A tryptophan sits in the middle of the site we are looking at, on a helical surface bordered by arginines, lysines and a proline-rich tail. It belongs to our target, cytochrome c oxidase assembly factor 6 from Cantharellales.

Here is the target: MSTPVAPSREDRKRCWESRDIYFSCLDAAQVVVPGEEGTKCDAQKKAYGTDCAKSWVDYFNKRRVLAERQKATLKEVERQRLEAEAKGFRR

And here is the starting design, a 73-residue minibinder: GPLSEEEEDQRALEEILEAFREFREGKISPEQFRARLRKVPKDLAPFAGEAIAEVFGEEAAKQYLEFLLEHHQ

Computed backbone of the complex, before any changes:
Amino acid sequence: MSTPVAPSREDRKRCWESRDIYFSCLDAAQVVVPGEEGTKCDAQKKAYGTDCAKSWVDYFNKRRVLAERQKATLKEVERQRLEAEAKGFRR
Amino acid sequence: GPLSEEEEDQRALEEILEAFREFREGKISPEQFRARLRKVPKDLAPFAGEAIAEVFGEEAAKQYLEFLLEHHQ
């Protein structure tokens, strides 16, 4: 009993599919951080927590938050670049 | 013959566990650990956290997953 069994591809697929359904619900509710949606998405959240082990949920939730914040940063950098170009430069 | 999907995944998990052990013991650098992780199926790495927790404990699993967030996507 020295090495745990790798989770099956079916189990991994079930987990990420339930994750994607829950995250799509969060997207529709305009919620970035899982858990901040109040009572919205309860069925999807339950399926996600059932189909994924706790550590998988923790990782995917953190990955979502980081990815969403990176997108916001990149959009702000692009906005600032476009604003600078639109203003033009004079002496 | 060729390995089954289950055998391939099991060997990949064993590699993750061994690489992580070596990393925690200071035997390989973070860059060497990242290189080892690039050789396994990309979708398996996040799912290895439960195995890490079982073998090395919950704190180790947090370290592993934080490494993935910073270096592996």
């Amino acid at each position: 009993m020295s090495t745990p069994v790798a989770p099956s591809r079916e189990d991994r697929k079930r987990c990420w599919e339930s994750r994607d359904i829950y995250f799509s619900c969060l997207d529709a509710a305009q919620v970035v951080v899982p858990g901040e949606e109040g009572t919205k998405c309860d069925a999807q959240k339950k399926a996600y927590g059932t189909d994924c082990a706790k550590s998988w949920v923790d990782y995917f939730n953190k990955r979502r938050v980081l990815a969403e914040r990176q997108k916001a940063t990149l959009k702000e950098v692009e906005r600032q670049r476009l604003e600078a170009e639109a203003k033009g430069f004079r002496r | 013959g060729p390995l089954s999907e289950e055998e391939e995944d099991q060997r990949a998990l064993e590699e993750i566990l061994e690489a992580f052990r070596e990393f925690r013991e200071g035997k390989i650098s973070p860059e060497q650990f990242r290189a080892r992780l690039r050789k396994v199926p990309k979708d398996l790495a996040p799912f290895a956290g439960e195995a890490i927790a079982e073998v090395f404990g919950e704190e180790a699993a947090k370290q592993y997953l934080e490494f993935l967030l910073e270096h592996h996507q």

That tryptophan is the target's Trp56. Its neighbors include Trp16, Tyr59 and Phe60, while the tail runs through Thr3 to Pro7. Every structure here is computed, and every verdict on binding is drawn from those models rather than from measurement. Each trial makes one mutation in the binder and compares it with the parent, the best design so far.

## Trial 1: Leu65

We begin with p.Leu65Val, which is predicted to strengthen binding. In binder helix 4, leucine lies against the target's Ser55 and Tyr59, whereas valine keeps only Tyr59. The shorter side chain may let the helices settle together more comfortably. This variant becomes the parent.

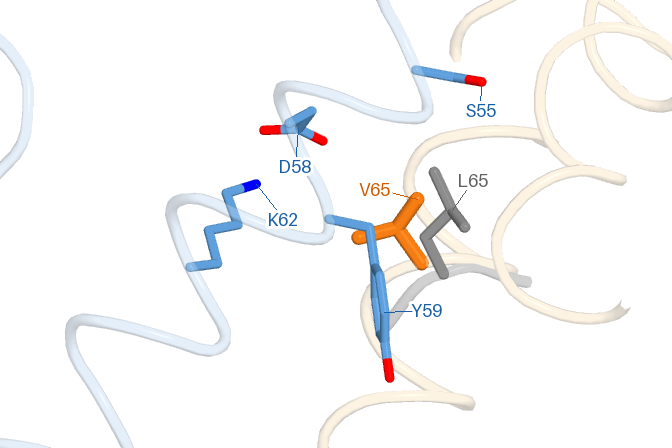
Here is p.Leu65Val, old side chain gray and new one orange, with target Ser55, Asp58, Tyr59 and Lys62 in blue. Dashes in these pictures mark polar contacts in a single prediction; only those that persist from model to model count as bonds in the text.

## Trial 2: Gln10

In helix 1, p.Gln10Ser is expected to reduce affinity. Glutamine hydrogen-bonds to the target backbone at Pro4 and Ala6; serine only grazes Ala6. Binder Phe47 picks up target Pro7, but the serine is probably too short to hold the tail. We keep glutamine.

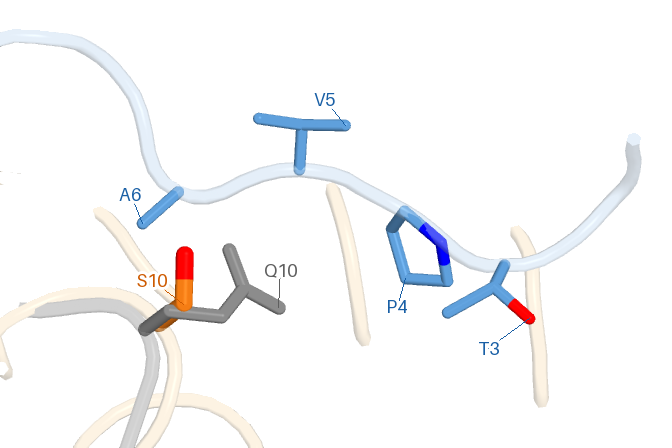
The p.Gln10Ser mutation appears beside target Thr3, Pro4, Val5 and Ala6.

## Trial 3: Glu14

The prediction for p.Glu14Tyr is neutral. Tyrosine rests on target Thr3 just as glutamate does, and binder Phe47 again reaches target Pro7. The ring finds no additional partner, and the parent stands.

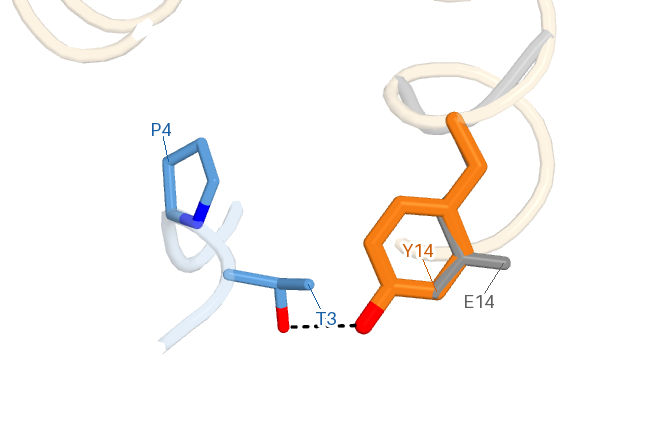
We see p.Glu14Tyr next to target Thr3 and Pro4.

## Trial 4: Glu14

Now take p.Glu14Thr, with predicted affinity about unchanged. Threonine all but loses the contact with target Thr3. Together with the tyrosine, this suggests that the position contributes little. Glutamate stays.

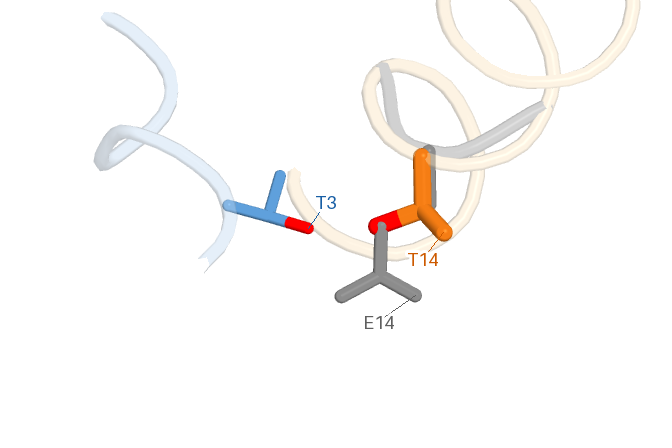
This is p.Glu14Thr with target Thr3.

## Trial 5: Gly49

In helix 3, p.Gly49Ala is predicted to be beneficial. Glycine hardly reaches target Ser55, while alanine's methyl group sits against it. Binder Phe47 gains target Pro7, although the backbone of binder Glu50 gives up a hydrogen bond to Ser55. The methyl plausibly fills a small gap and steadies the helix. Our parent now carries both Ala49 and Val65.

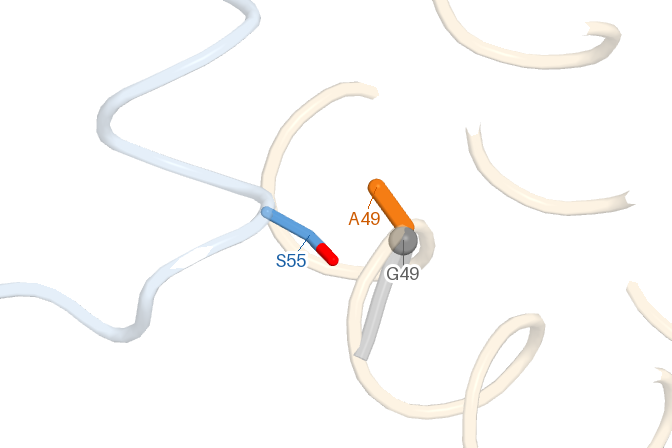
The p.Gly49Ala mutation is drawn with target Ser55.

## Trial 6: Leu68

With p.Leu68Ala, expected affinity falls sharply. Alanine in helix 4 still touches target Tyr59, but the whole binder shifts. New contacts form with target Pro4, Arg9 and Arg63, while binder Glu8 and Asp43 lose their salt bridges and Phe47 leaves target Cys15. Leucine's bulk seems to set the docking position, and we keep it.

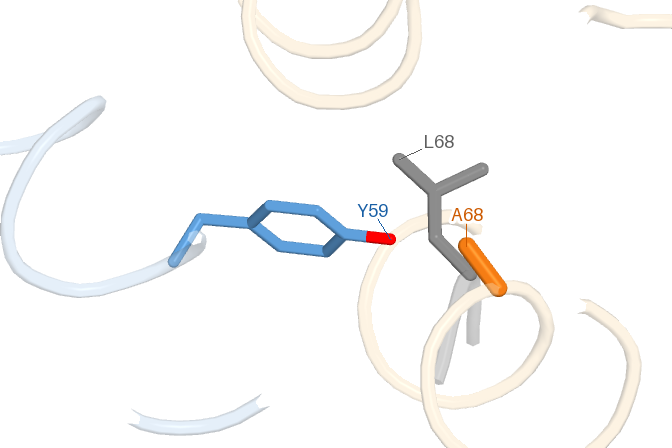
Here p.Leu68Ala faces target Tyr59.

## Trial 7: Asp43

Next comes p.Asp43Glu, predicted to be neutral. Aspartate in helix 3 pairs with target Arg12 and leans on Trp16; the longer glutamate retains only Trp16. That particular salt bridge therefore looks dispensable. The parent is unchanged.

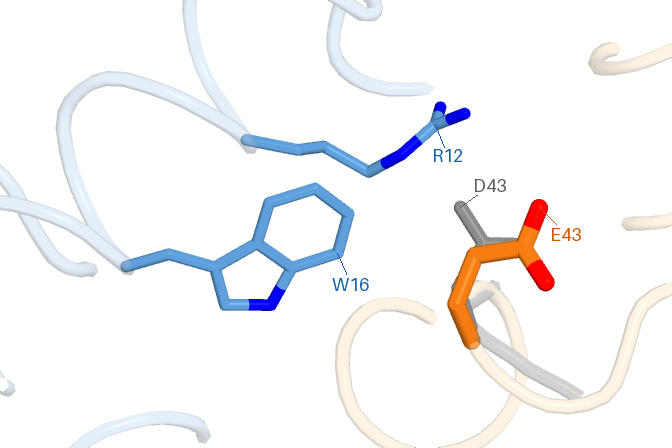
The view shows p.Asp43Glu with target Arg12 and Trp16.

## Trial 8: Phe47

The mutation p.Phe47Glu is predicted to be severely deleterious. This helix 3 phenylalanine nestles among the target's Pro7, Arg12, Cys15, Trp16, Trp56 and Phe60, and its backbone hydrogen-bonds to Trp56. With glutamate, the model cannot place the binder reliably. Putting a charge into this largely nonpolar pocket is likely very costly, so the ring remains.

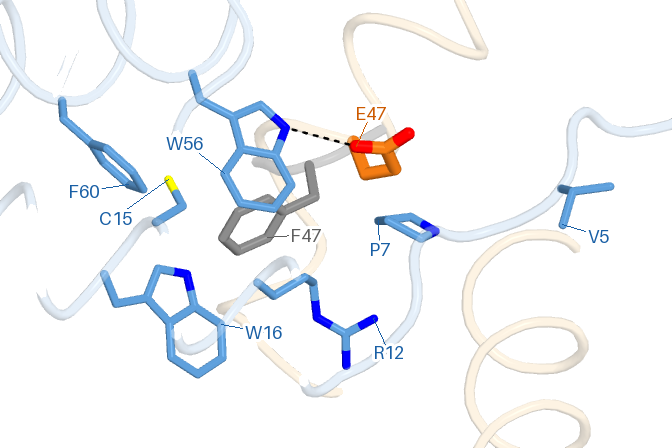
Target Pro7, Arg12, Cys15, Trp16, Trp56 and Phe60 surround p.Phe47Glu.

## Trial 9: Glu58

We turn to p.Glu58Arg, which is expected to reduce affinity. In the parent, this helix 4 glutamate forms a salt bridge with target Lys54. Arginine instead hydrogen-bonds to target Ser55, and binder Phe47 loses target Pro7. A positive charge presumably suits the neighboring lysine poorly. We retain the acid.

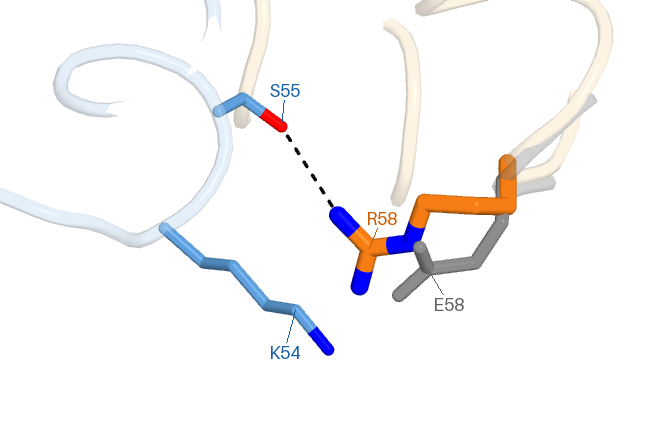
We see p.Glu58Arg near target Lys54 and Ser55.

## Trial 10: Glu54

Binding is predicted to weaken with p.Glu54Asn. Glutamate in helix 3 rests against target Pro4, while asparagine finds no lasting partner. Binder Leu13 and Leu17 move onto that proline, but binder Glu8, Asp43 and Glu66 lose their salt bridges. The longer side chain may help keep the interface aligned, and it stays.

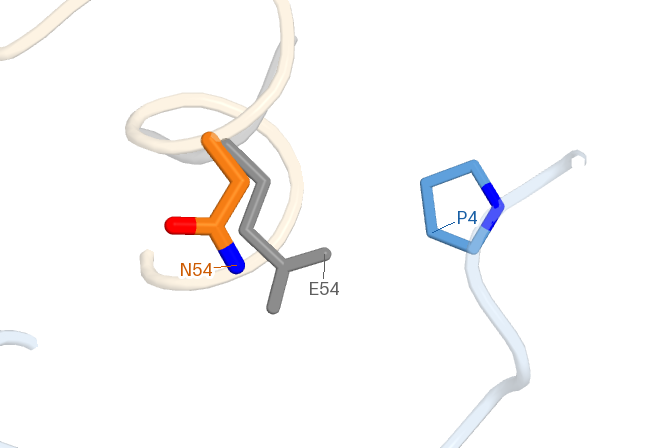
This close-up places p.Glu54Asn beside target Pro4.

## Trial 11: Glu50

For p.Glu50Lys, the prediction is a large loss of affinity. This helix 3 glutamate lies against target Ala53, Ser55 and Trp56, hydrogen-bonding to both the backbone and side chain of Ser55. Lysine yields no dependable binding arrangement, perhaps because it cannot accept those hydrogen bonds. It is not carried forward.

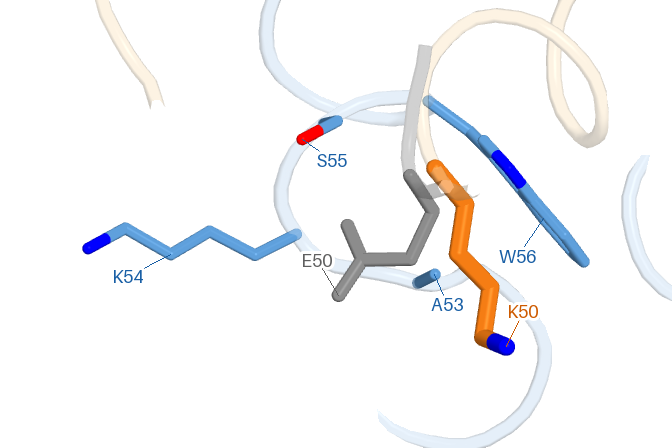
The p.Glu50Lys variant is laid onto the parent's pose, with target Ala53, Lys54, Ser55 and Trp56.

## Trial 12: Asp43

Back at position 43, p.Asp43Phe is predicted to weaken binding greatly. Where aspartate meets target Arg12 and Trp16, phenylalanine leaves the complex without a trustworthy model. Since glutamate is tolerated without the salt bridge, the likelier problem is the ring's bulk or the missing charge. Aspartate stays.

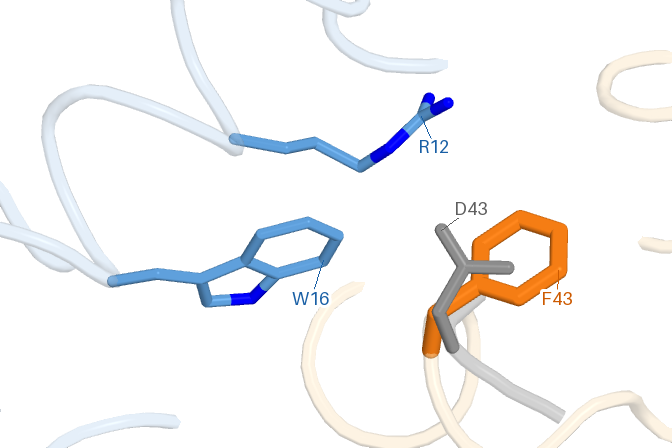
Here is p.Asp43Phe with target Arg12 and Trp16.

## Trial 13: Glu50

Consider p.Glu50Leu, expected to reduce affinity substantially. Glutamate's packing and side-chain hydrogen bonds disappear, leaving a bond from the binder backbone to target Ser55. Binder Ala49 also comes away from that serine. Read alongside lysine, leucine suggests that this spot needs a hydrogen-bond acceptor. We keep the parent.

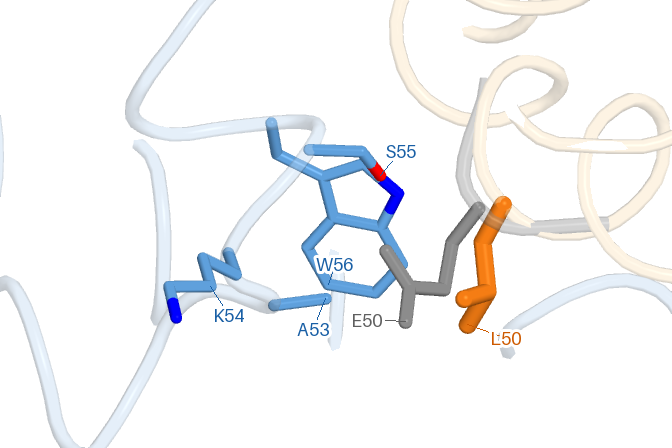
Target Ala53, Lys54, Ser55 and Trp56 are drawn around p.Glu50Leu.

## Trial 14: Val65

The reversion p.Val65Leu is predicted to be deleterious. Leucine regains target Ser55 in addition to Tyr59, but binder Ala49 loses its contact with that serine, and Glu50 its bond to the serine's backbone. Binder Phe47 also loses target Pro7. As in the first trial, leucine may be crowding this region, so valine remains.

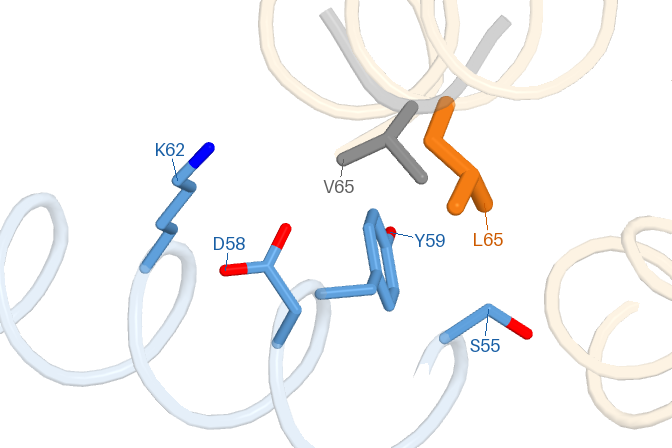
The p.Val65Leu mutation appears with target Ser55, Asp58, Tyr59 and Lys62.

## Trial 15: Asp9

In helix 1, p.Asp9Gln is predicted to weaken binding markedly. Aspartate forms salt bridges with target Arg9 and Arg12; glutamine offers just a hydrogen bond to Arg12. Binder Gln10 gains target Val5, but binder Glu8 loses its pairing with Arg9. These arginines appear to need a charged partner here, and aspartate is kept.

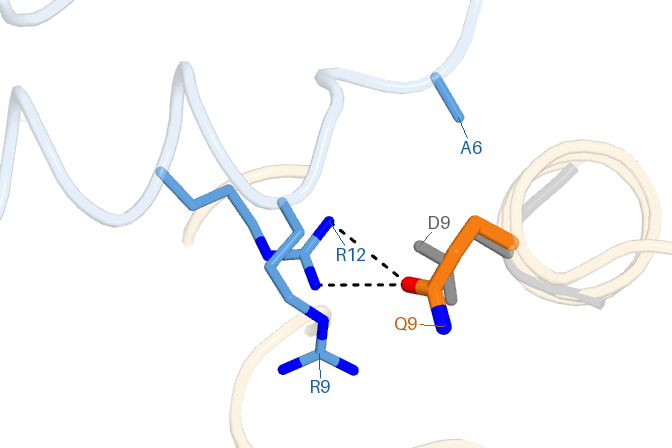
We see p.Asp9Gln with target Ala6, Arg9 and Arg12.

## Trial 16: Leu13

With p.Leu13Phe, we expect little change in affinity. Leucine in helix 1 touches target Ala6, whereas the ring spreads along the tail from Pro4 to Pro7, and binder Leu17 reaches Pro4. Meanwhile, binder Glu8 and Asp43 lose their salt bridges, and Glu54 leaves the proline. Gains and losses seem to cancel, and the parent holds.

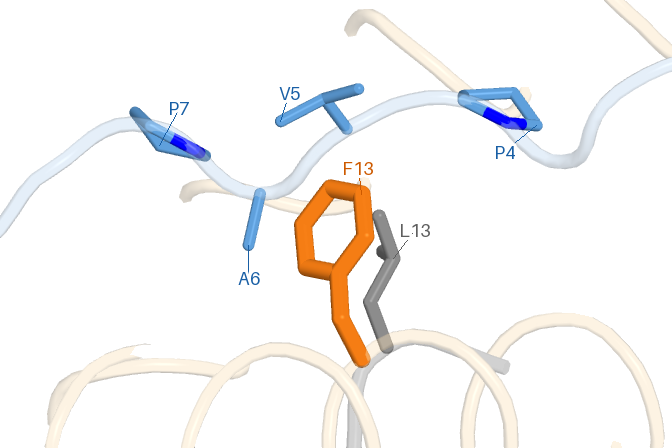
Here p.Leu13Phe lies alongside target Pro4, Val5, Ala6 and Pro7.

## Trial 17: Ala49

The mutation p.Ala49Asp is expected to lower affinity. Aspartate replaces alanine's packing on target Ser55 with hydrogen bonds to Ser55 and Trp56. However, binder Phe47 loses target Pro7 and its backbone bond to Trp56, and binder Glu50 leaves target Ala53. The new bonds apparently come at the neighbors' expense, so alanine stays.

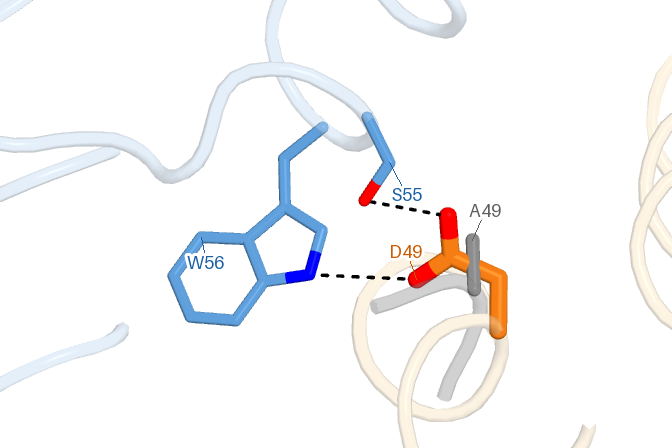
This is p.Ala49Asp with target Ser55 and Trp56.

## What this target wants

The best design is p.Gly49Ala + p.Leu65Val. Its interface is modelled with confidence, and it is predicted to bind far more strongly than the starting design.

Here is its sequence: GPLSEEEEDQRALEEILEAFREFREGKISPEQFRARLRKVPKDLAPFAAEAIAEVFGEEAAKQYVEFLLEHHQ

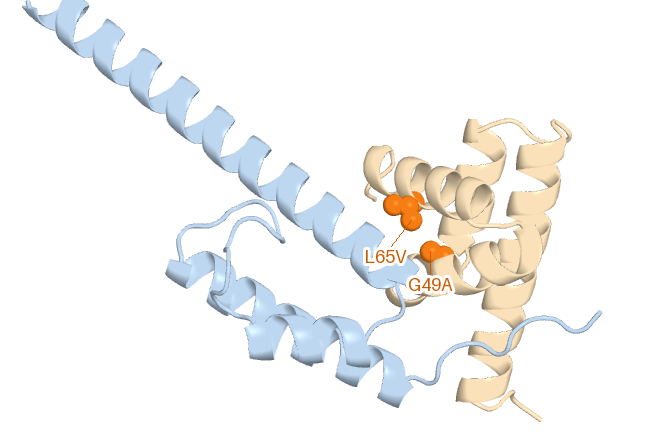
The final complex shows the target in pale blue and the binder in pale orange, with the side chains of Ala49 and Val65 as orange spheres.

The predictions favor a binder built around Phe47, a hydrophobic ring in the pocket by target Trp16, Trp56 and Phe60. They favor Glu50 to hydrogen-bond with target Ser55, Asp9 to pair with the target's arginines, and the bulk of Leu68 against target Tyr59. Supporting these, Gln10 and Glu54 provide the reach to engage the target's tail, and Glu58 supplies an acid opposite target Lys54.

Near target Ser55 and Tyr59, the models prefer compact nonpolar side chains: alanine at binder position 49 and valine at 65. Binder positions 13 and 14 tolerate the substitutions tried, while 43 accepts either acid but not phenylalanine.

The predictions argue against putting charge in the aromatic pocket, removing the acids at binder positions 9, 50 and 58, or trimming Leu68. They also caution against chasing extra contacts for their own sake, because a side chain that touches more of the target can displace its neighbors.